# Changes to a minibinder against a gp53-like protein

The target was the gp53-like domain-containing protein from Treponema pectinovorum.

Target sequence: MIAQWGAYPSRDDVTIQFDIPFSNTTYTFVAGGRMRIDTQTKEYVRFSPNAKVDGTFGGYWIAIGK

Starting binder: QLIEVEPKEEASDDEDDNLVRVLDGATGKYVDYVLPPDIKIEDMFQYKGYAVVLARDENGELHALLVSEDGKMRPAKSEEELEEAKKKYEKLLQ

In silico complex, binder last:
């Protein structure tokens, strides 16, 4: 089991690069705040927060899987 | 003083402030958890395979909400579990 977490900025287009790639895409992604996942891969998640905001703190995220 | 949060398929547009969104990678579907408005998320971290949401109420008391790998959220089941999560968090801050 791999668990990774951090914060994301309040931007229209955010990419979270995982330090440790997952084995596949079935991992669970948890985030504070409304966001729409655009792309989910073993190495990264790319998403858009719902609110168009100023690039400050957007929320926390956690990814858990294999 | 357990905080029970029911899952939603999609939170309303005006519920963003206290929203925790879970993407299940196997199904590609979201589950939304909207915390009560008087509770504020203070941090999120991993503990024992859970995504732990630490939230503080208006009286300054900490609560832990645990999201398992299957995307289900529950409150800490006892004061003992809550204290274990708080100790882990305190170690993360060192």

All structures and binding outcomes described here came from computational prediction, not measurement.

## Arg21Met/Leu23Phe/Tyr50Arg/Glu69Leu

Binder Arg21 and Leu23 paired through their backbones with target Ala31 and Phe29, while binder Tyr50 grazed target Ile64 and binder Glu69 rested against it. Predicted binding was greatly reduced. No reliable pose emerged to show which change was responsible, and the starting binder remained the parent sequence.

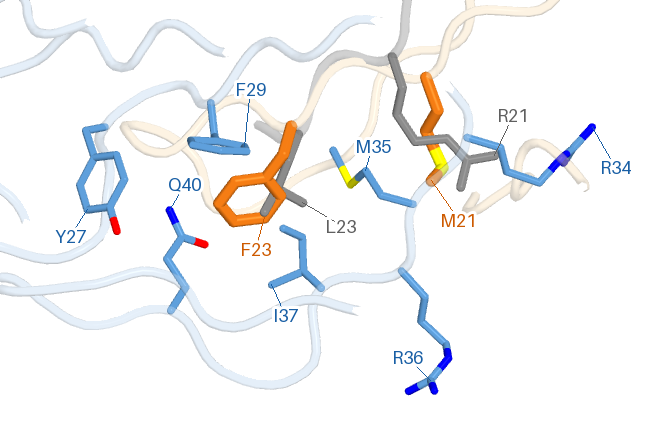
Arg21Met/Leu23Phe overlaid on the parent pose, with old side chains gray, new ones orange and target residues, including Phe29, Met35 and Ile37, blue. In every panel, a dashed line is a polar contact in that particular model; the description keeps to bonds found in a majority of the models.

## Arg21Leu/Ala51Thr

The binder's Arg21 side chain hydrogen-bonded to the backbone of target Met35, and binder Ala51 sat against target Val30 and Ile62. The pair was predicted to be strongly deleterious, leaving the binder's placement uncertain. Leucine cannot make that hydrogen bond, and threonine may have suited the hydrophobic patch poorly.

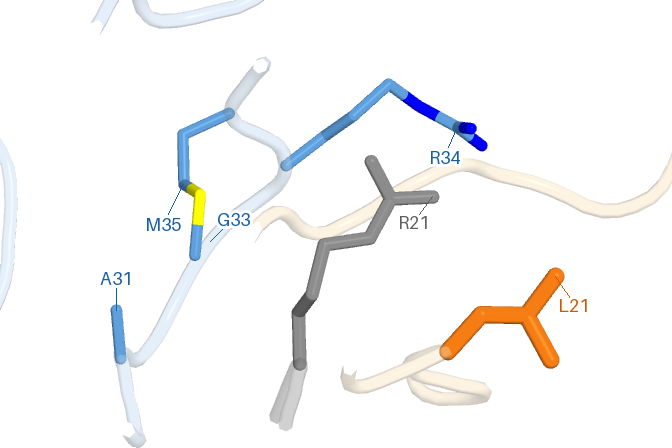
Arg21Leu overlaid on the parent pose, near target Arg34 and Met35.

## Val22Asp/Ala26Met/Gln46Glu/Ala51Leu

Binder Val22 and Ala51 shared target Val30, while binder Ala26 and Gln46 touched target Thr26 and Trp5, respectively. Predicted binding fell sharply, with no dependable complex. Burying aspartate against valine was one plausible cost, and crowding by leucine another.

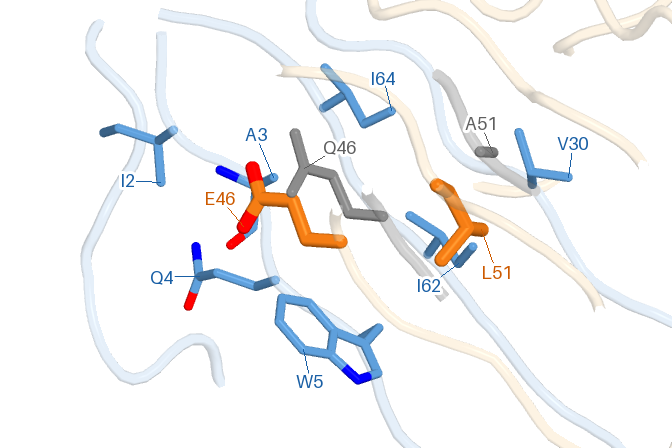
Ala51Leu/Gln46Glu superimposed on the parent pose, near target Trp5, Val30 and Ile62.

## Arg21Met/Glu42Phe/Gly49Val/Val67Arg

Besides Arg21, this mutant replaced binder Glu42, whose backbone bonded to target Tyr60, and binder Gly49 and Val67, which skimmed target Ile64 and Val30. It was predicted to be strongly deleterious and could not be placed reliably. Losing arginine's hydrogen bond or putting a charge beside Val30 could have contributed.

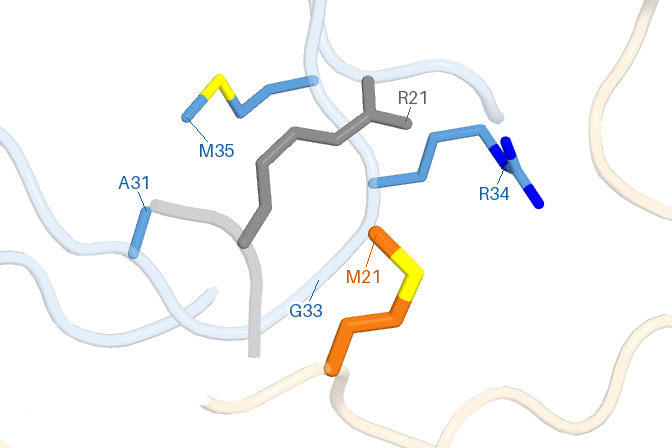
Arg21Met overlaid on the parent pose, beside target Ala31, Arg34 and Met35.

## Ala11Glu/Leu23Phe/Gln46Arg/Ala51Gly

The backbone of binder Ala11 bonded to target Arg34, and binder Leu23, Gln46 and Ala51 touched target Ile37, Trp5 and Ile62, respectively. Predicted binding was much reduced, and the pose was unresolved. Glycine at position 51 may have loosened its strand while removing a hydrophobic contact.

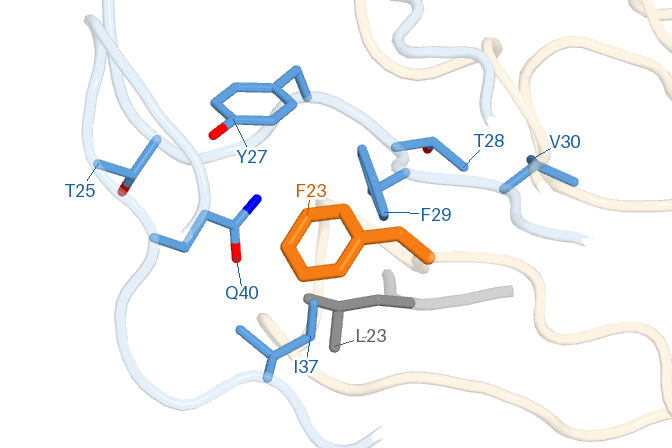
Leu23Phe superimposed on the parent pose, near target Phe29, Ile37 and Gln40.

## Leu19Val/Gly25Ala/Asp43Tyr/Ala51Gly

Binder Leu19 and Gly25 made backbone hydrogen bonds with target Gly33 and Tyr27, while binder Asp43 and Ala51 met target Tyr60 and Ile62. The combination was predicted to be strongly deleterious. No trustworthy pose remained, perhaps because both ends of the paired segment were disturbed.

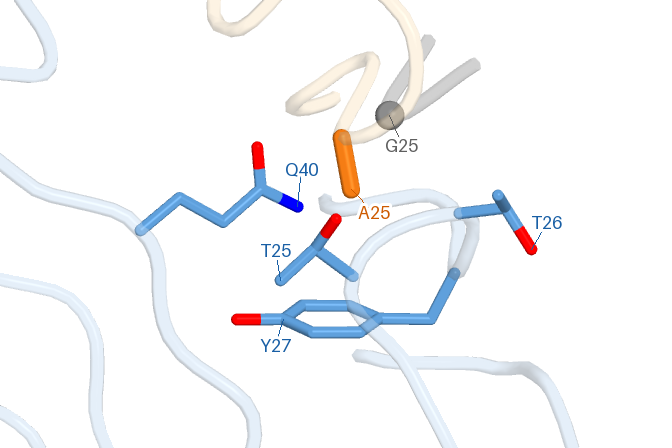
Gly25Ala overlaid on the parent pose, beside target Thr26 and Tyr27.

## Glu15Tyr/Leu23Phe/Asp24Asn/Ala26Lys

Binder Glu15 had no steady partner, and Asp24 only brushed target Tyr27. Binder Leu23 and Ala26 lay against target Ile37 and Thr26. Predicted binding was greatly improved, and this mutant became the parent sequence.

The pose shifted, and the binder loop carrying Ala11, Ser12 and Asp16 gave up contacts with target Arg34. Binder Tyr15 reached target Lys52 and Val53, while binder Phe23 kept its backbone pairing and covered target Gln40 as well as Ile37. The added aromatic surface probably helped, although no change was tested alone.

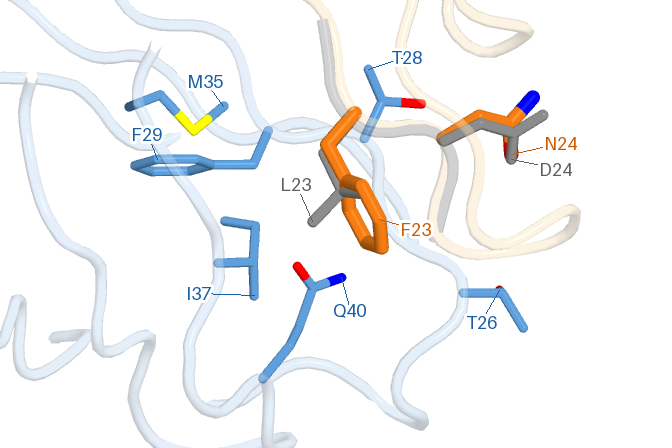
Leu23Phe/Asp24Asn with target Thr26, Phe29, Ile37 and Gln40.

## Gly25Arg/Lys26Arg

In the loop after the binder's pairing strand, Gly25 bonded to target Tyr27 and its neighbor Lys26 touched target Thr26. Predicted binding dropped steeply, with no credible pose. The loop may need glycine's small size or its unusual backbone angles.

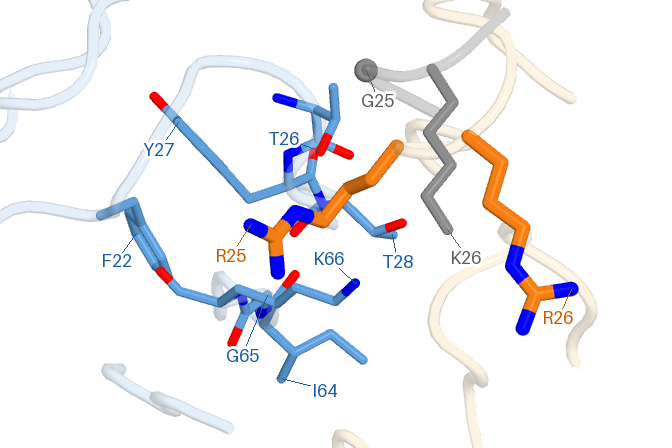
Gly25Arg/Lys26Arg overlaid on the parent pose, near target Thr26, Tyr27 and Lys66.

## Val20Tyr/Phe23Ile/Gly25Leu/Ile41Tyr

Binder Val20 and Ile41 lightly touched target Gly32, while binder Phe23 and Gly25 paired with target Phe29 and Tyr27. These changes were predicted to be strongly deleterious. The complex was poorly defined, possibly because larger side chains crowded the interface while the ring over target Ile37 disappeared.

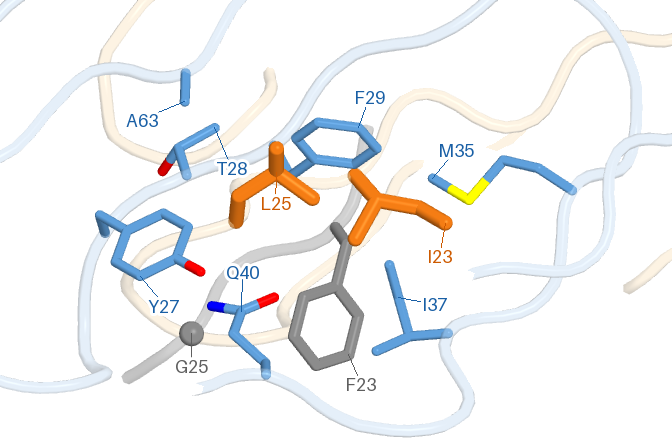
Phe23Ile/Gly25Leu superimposed on the parent pose, near target Tyr27, Phe29 and Ile37.

## Asp17Tyr/Leu19Arg

Binder Asp17 had no lasting contact, and Leu19 lay against target Gly33 and Arg34. Predicted binding was essentially unchanged, so the parent sequence stayed. Binder Tyr17 found target Phe57, and binder Asp16 formed a salt bridge with target Arg34. Binder Arg19 kept the backbone pairing but approached that same arginine, so repulsion may have offset the gains.

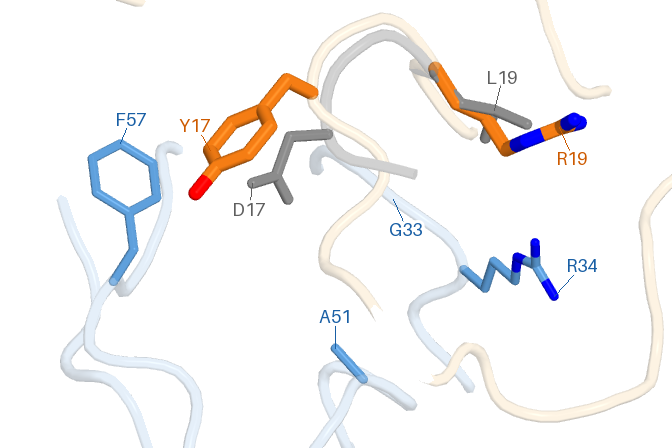
Leu19Arg/Asp17Tyr with target Gly33, Arg34 and Phe57.

## Leu19Asn/Phe23Tyr/Gln46Met/Glu69Phe

Binder Leu19, Phe23, Gln46 and Glu69 touched target Arg34, Ile37, Trp5 and Gly65, respectively. The mutant was predicted to be strongly deleterious. Tyr23 and Met46 preserved their predecessors' contacts, but binder Asn19 no longer leaned on target Arg34, and binder Phe69 lost a backbone hydrogen bond to target Thr28. Those losses, or the added tyrosine hydroxyl, may have been responsible.

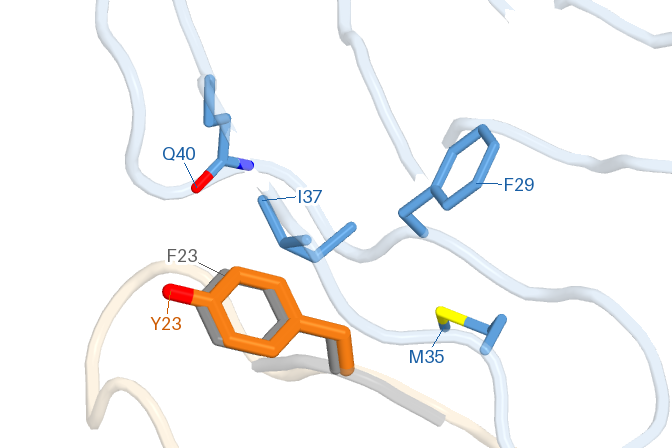
Phe23Tyr with target Phe29, Ile37 and Gln40.

## Glu9Phe/Asp16Glu/Phe23Tyr/Glu42Leu

Binder loop residues Glu9 and Asp16 grazed target Arg36 and Asn50, while binder Phe23 and Glu42 engaged target Ile37 and Tyr60. Predicted binding was greatly reduced. The contacts did not explain this: Tyr23 and Leu42 kept the old interactions, and binder Phe9 gained target Ala7, Tyr8 and Pro9. Both Tyr23 mutants fared badly, casting suspicion on the hydroxyl.

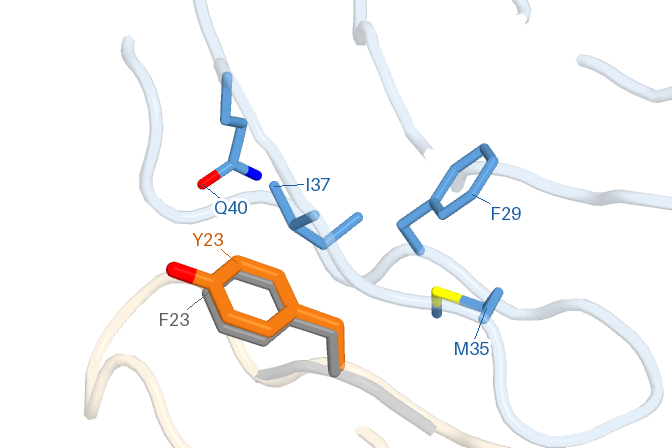
Phe23Tyr beside target Phe29, Met35 and Ile37.

## Asp16Pro/Gly25Ser

Binder Asp16 scarcely reached target Asn50, whereas binder Gly25 paired with target Tyr27. The changes were predicted to be strongly deleterious. Serine's side chain bonded to the backbone of target Thr25, Thr26 and Tyr27, but these bonds may have been a poor substitute for the lost main-chain pairing. Proline could also have strained its loop.

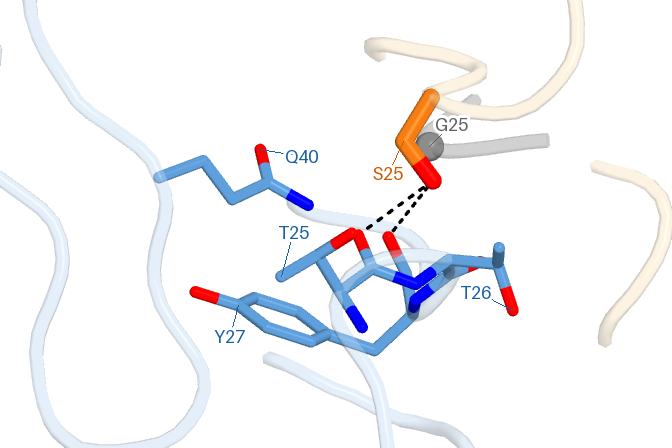
Gly25Ser with target Thr25, Thr26 and Tyr27.

## Glu9Lys/Tyr15Pro/Gly25Ala/Tyr50Lys

Binder Tyr15 rested on target Lys52 and Val53, and binder Gly25 bonded to target Tyr27. The other two positions made little contact. Predicted binding fell far below that of the parent sequence. In a shifted pose, Pro15 made only glancing contacts and Ala25 lost the backbone bond, either of which could have hurt.

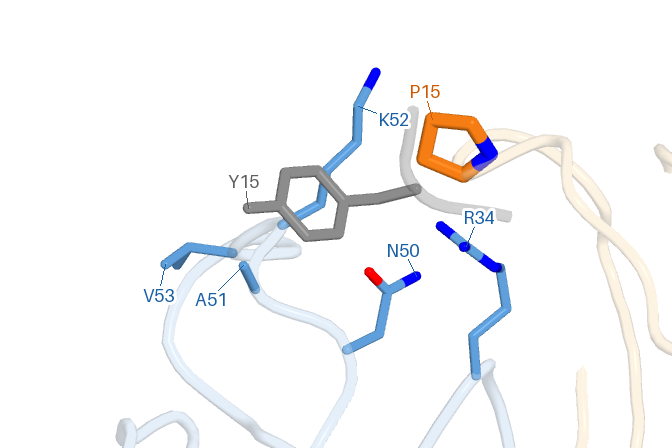
Tyr15Pro with target Arg34, Lys52 and Val53.

## Lys26Met/Met44Trp

Binder Lys26 touched target Thr26, and binder Met44 nestled among target Val30, Ala31, Tyr60, Trp61 and Ile62. This mutant was predicted to be strongly deleterious and had no convincing pose. Tryptophan was probably too bulky for the site, though the loop change could have contributed.

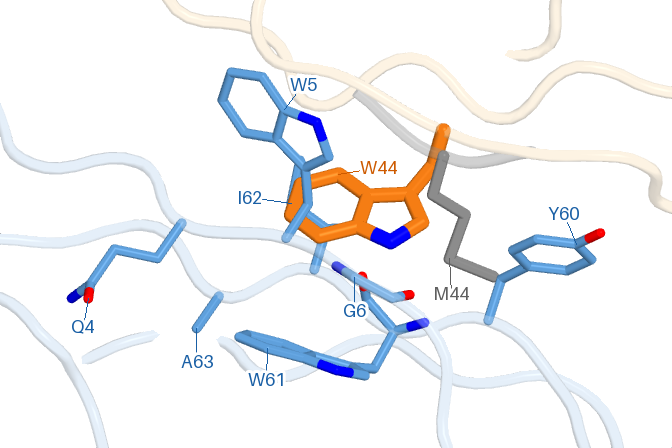
Met44Trp overlaid on the parent pose, near target Trp5, Tyr60 and Ile62.

## Glu9Leu/Met44Phe

Binder Met44 occupied that hydrophobic site, while Glu9 only skimmed target Arg36. The pair was predicted to be neutral and was not carried forward. Leu9 had no steady contact, and Phe44 touched the same target residues as methionine, suggesting room for a single ring but little to gain from it.

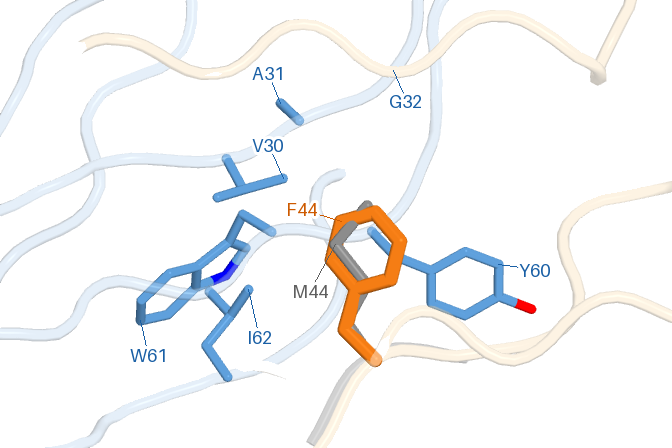
Met44Phe with target Val30, Tyr60, Trp61 and Ile62.

## Glu10Asp/Arg21Lys/Glu42Asp/Phe45His

Binder Arg21, Glu42 and Phe45 engaged target Met35, Tyr60 and Trp5, respectively, while binder Glu10 had no regular partner. Predicted binding was severely reduced, with no reliable placement. Lysine may not reproduce arginine's hydrogen-bond geometry, and histidine offers tryptophan a more polar neighbor.

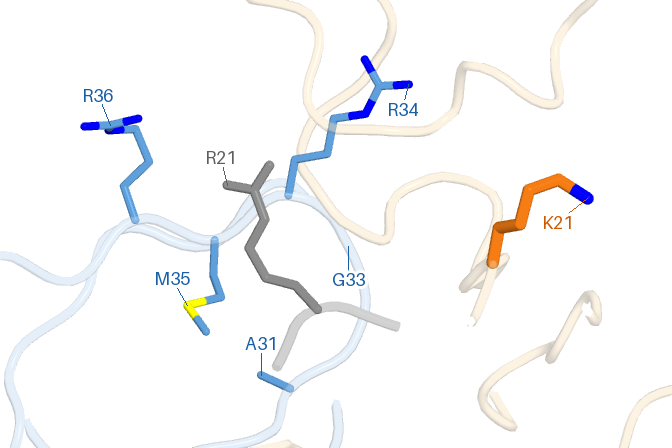
Arg21Lys superimposed on the parent pose, near target Arg34, Met35 and Arg36.

## Tyr15Ser/Tyr30Val/Glu42Ile/Leu92Trp

Binder Tyr15 lay on target Lys52 and Val53, and binder Tyr30 on target Met35 and Ile37. Binder Glu42 and the helix residue Leu92 met target Tyr60 and Trp5. Predicted binding was reduced. Ile42 kept its backbone bond, but Ser15, Val30 and Trp92 all lost steady contact, which probably accounted for the decline.

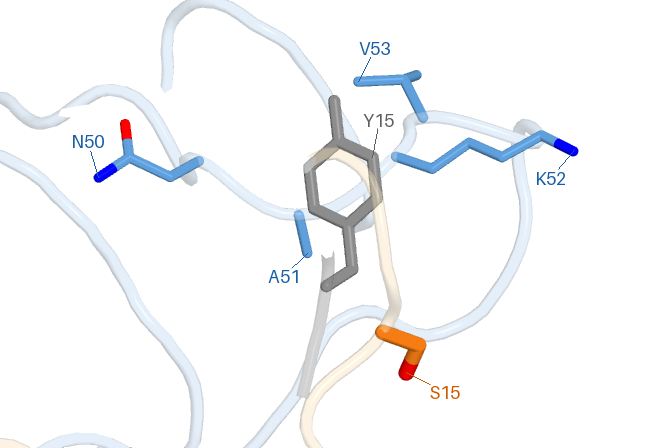
Tyr15Ser with target Lys52 and Val53.

## Ser12Pro/Tyr47Phe

Neither Ser12, in a binder loop, nor Tyr47, in a binder strand, touched the target consistently. The pair was predicted to be beneficial and was kept. The new residues made no steady contact either, but binder Val5 now paired with the backbone of target Ala3 and Trp5, and binder Ile3 met target Ile2. Proline may have steered the binder's N-terminus toward the target, although the two changes were not separated.

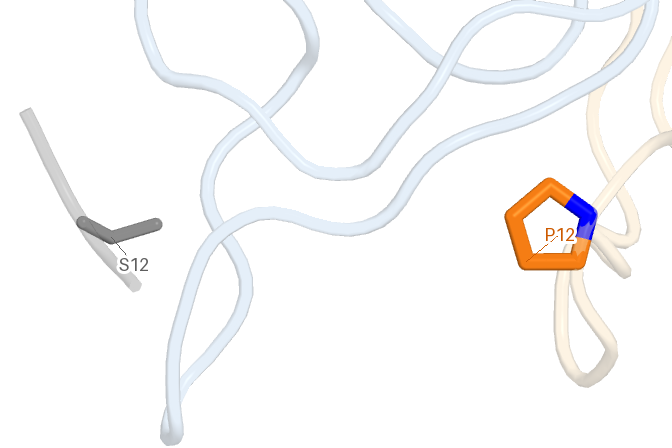
Ser12Pro with the old binder laid onto the new pose and no target residue close enough to draw.

## What the predictions favored

The best design carried Ser12Pro/Glu15Tyr/Leu23Phe/Asp24Asn/Ala26Lys/Tyr47Phe, and its predicted binding was greatly improved over the start, with a confidently modelled interface.

Final binder: QLIEVEPKEEAPDDYDDNLVRVFNGKTGKYVDYVLPPDIKIEDMFQFKGYAVVLARDENGELHALLVSEDGKMRPAKSEEELEEAKKKYEKLLQ

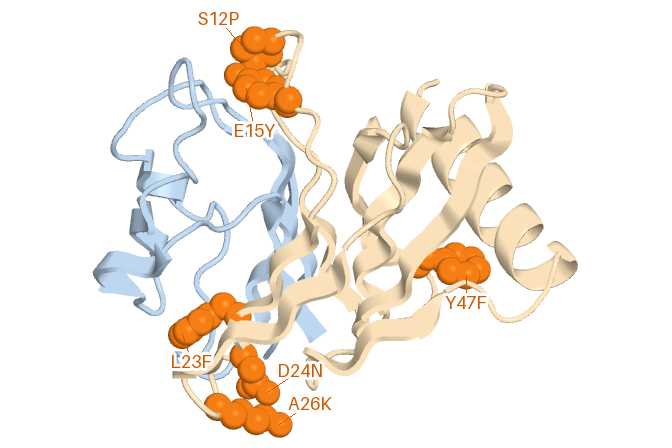
The final complex, with the target pale blue, the binder pale orange and side chains that differ from the start as orange spheres.

The predictions favored backbone pairing in two places: binder residues 19 to 25 along target Tyr27 to Gly33, and the binder's N-terminus along target Met1 to Trp5. In the first segment they favored arginine at 21 to reach the backbone of target Met35, phenylalanine at 23 over target Ile37 and Gln40, and glycine at 25.

The target's hydrophobic surface around Val30 and Ile62 suited binder Val22, a small Ala51, and methionine or phenylalanine at 44. Tyrosines at binder positions 15 and 30 added packing, with Tyr15 ending up against target Tyr60, while binder Phe45, Gln46 and Leu92 gathered around target Trp5.

The predictions argued against replacing binder Arg21, Gly25 or Ala51, and against tyrosine at 23 or tryptophan at 44. Since every mutant combined changes, each of these preferences remains an inference.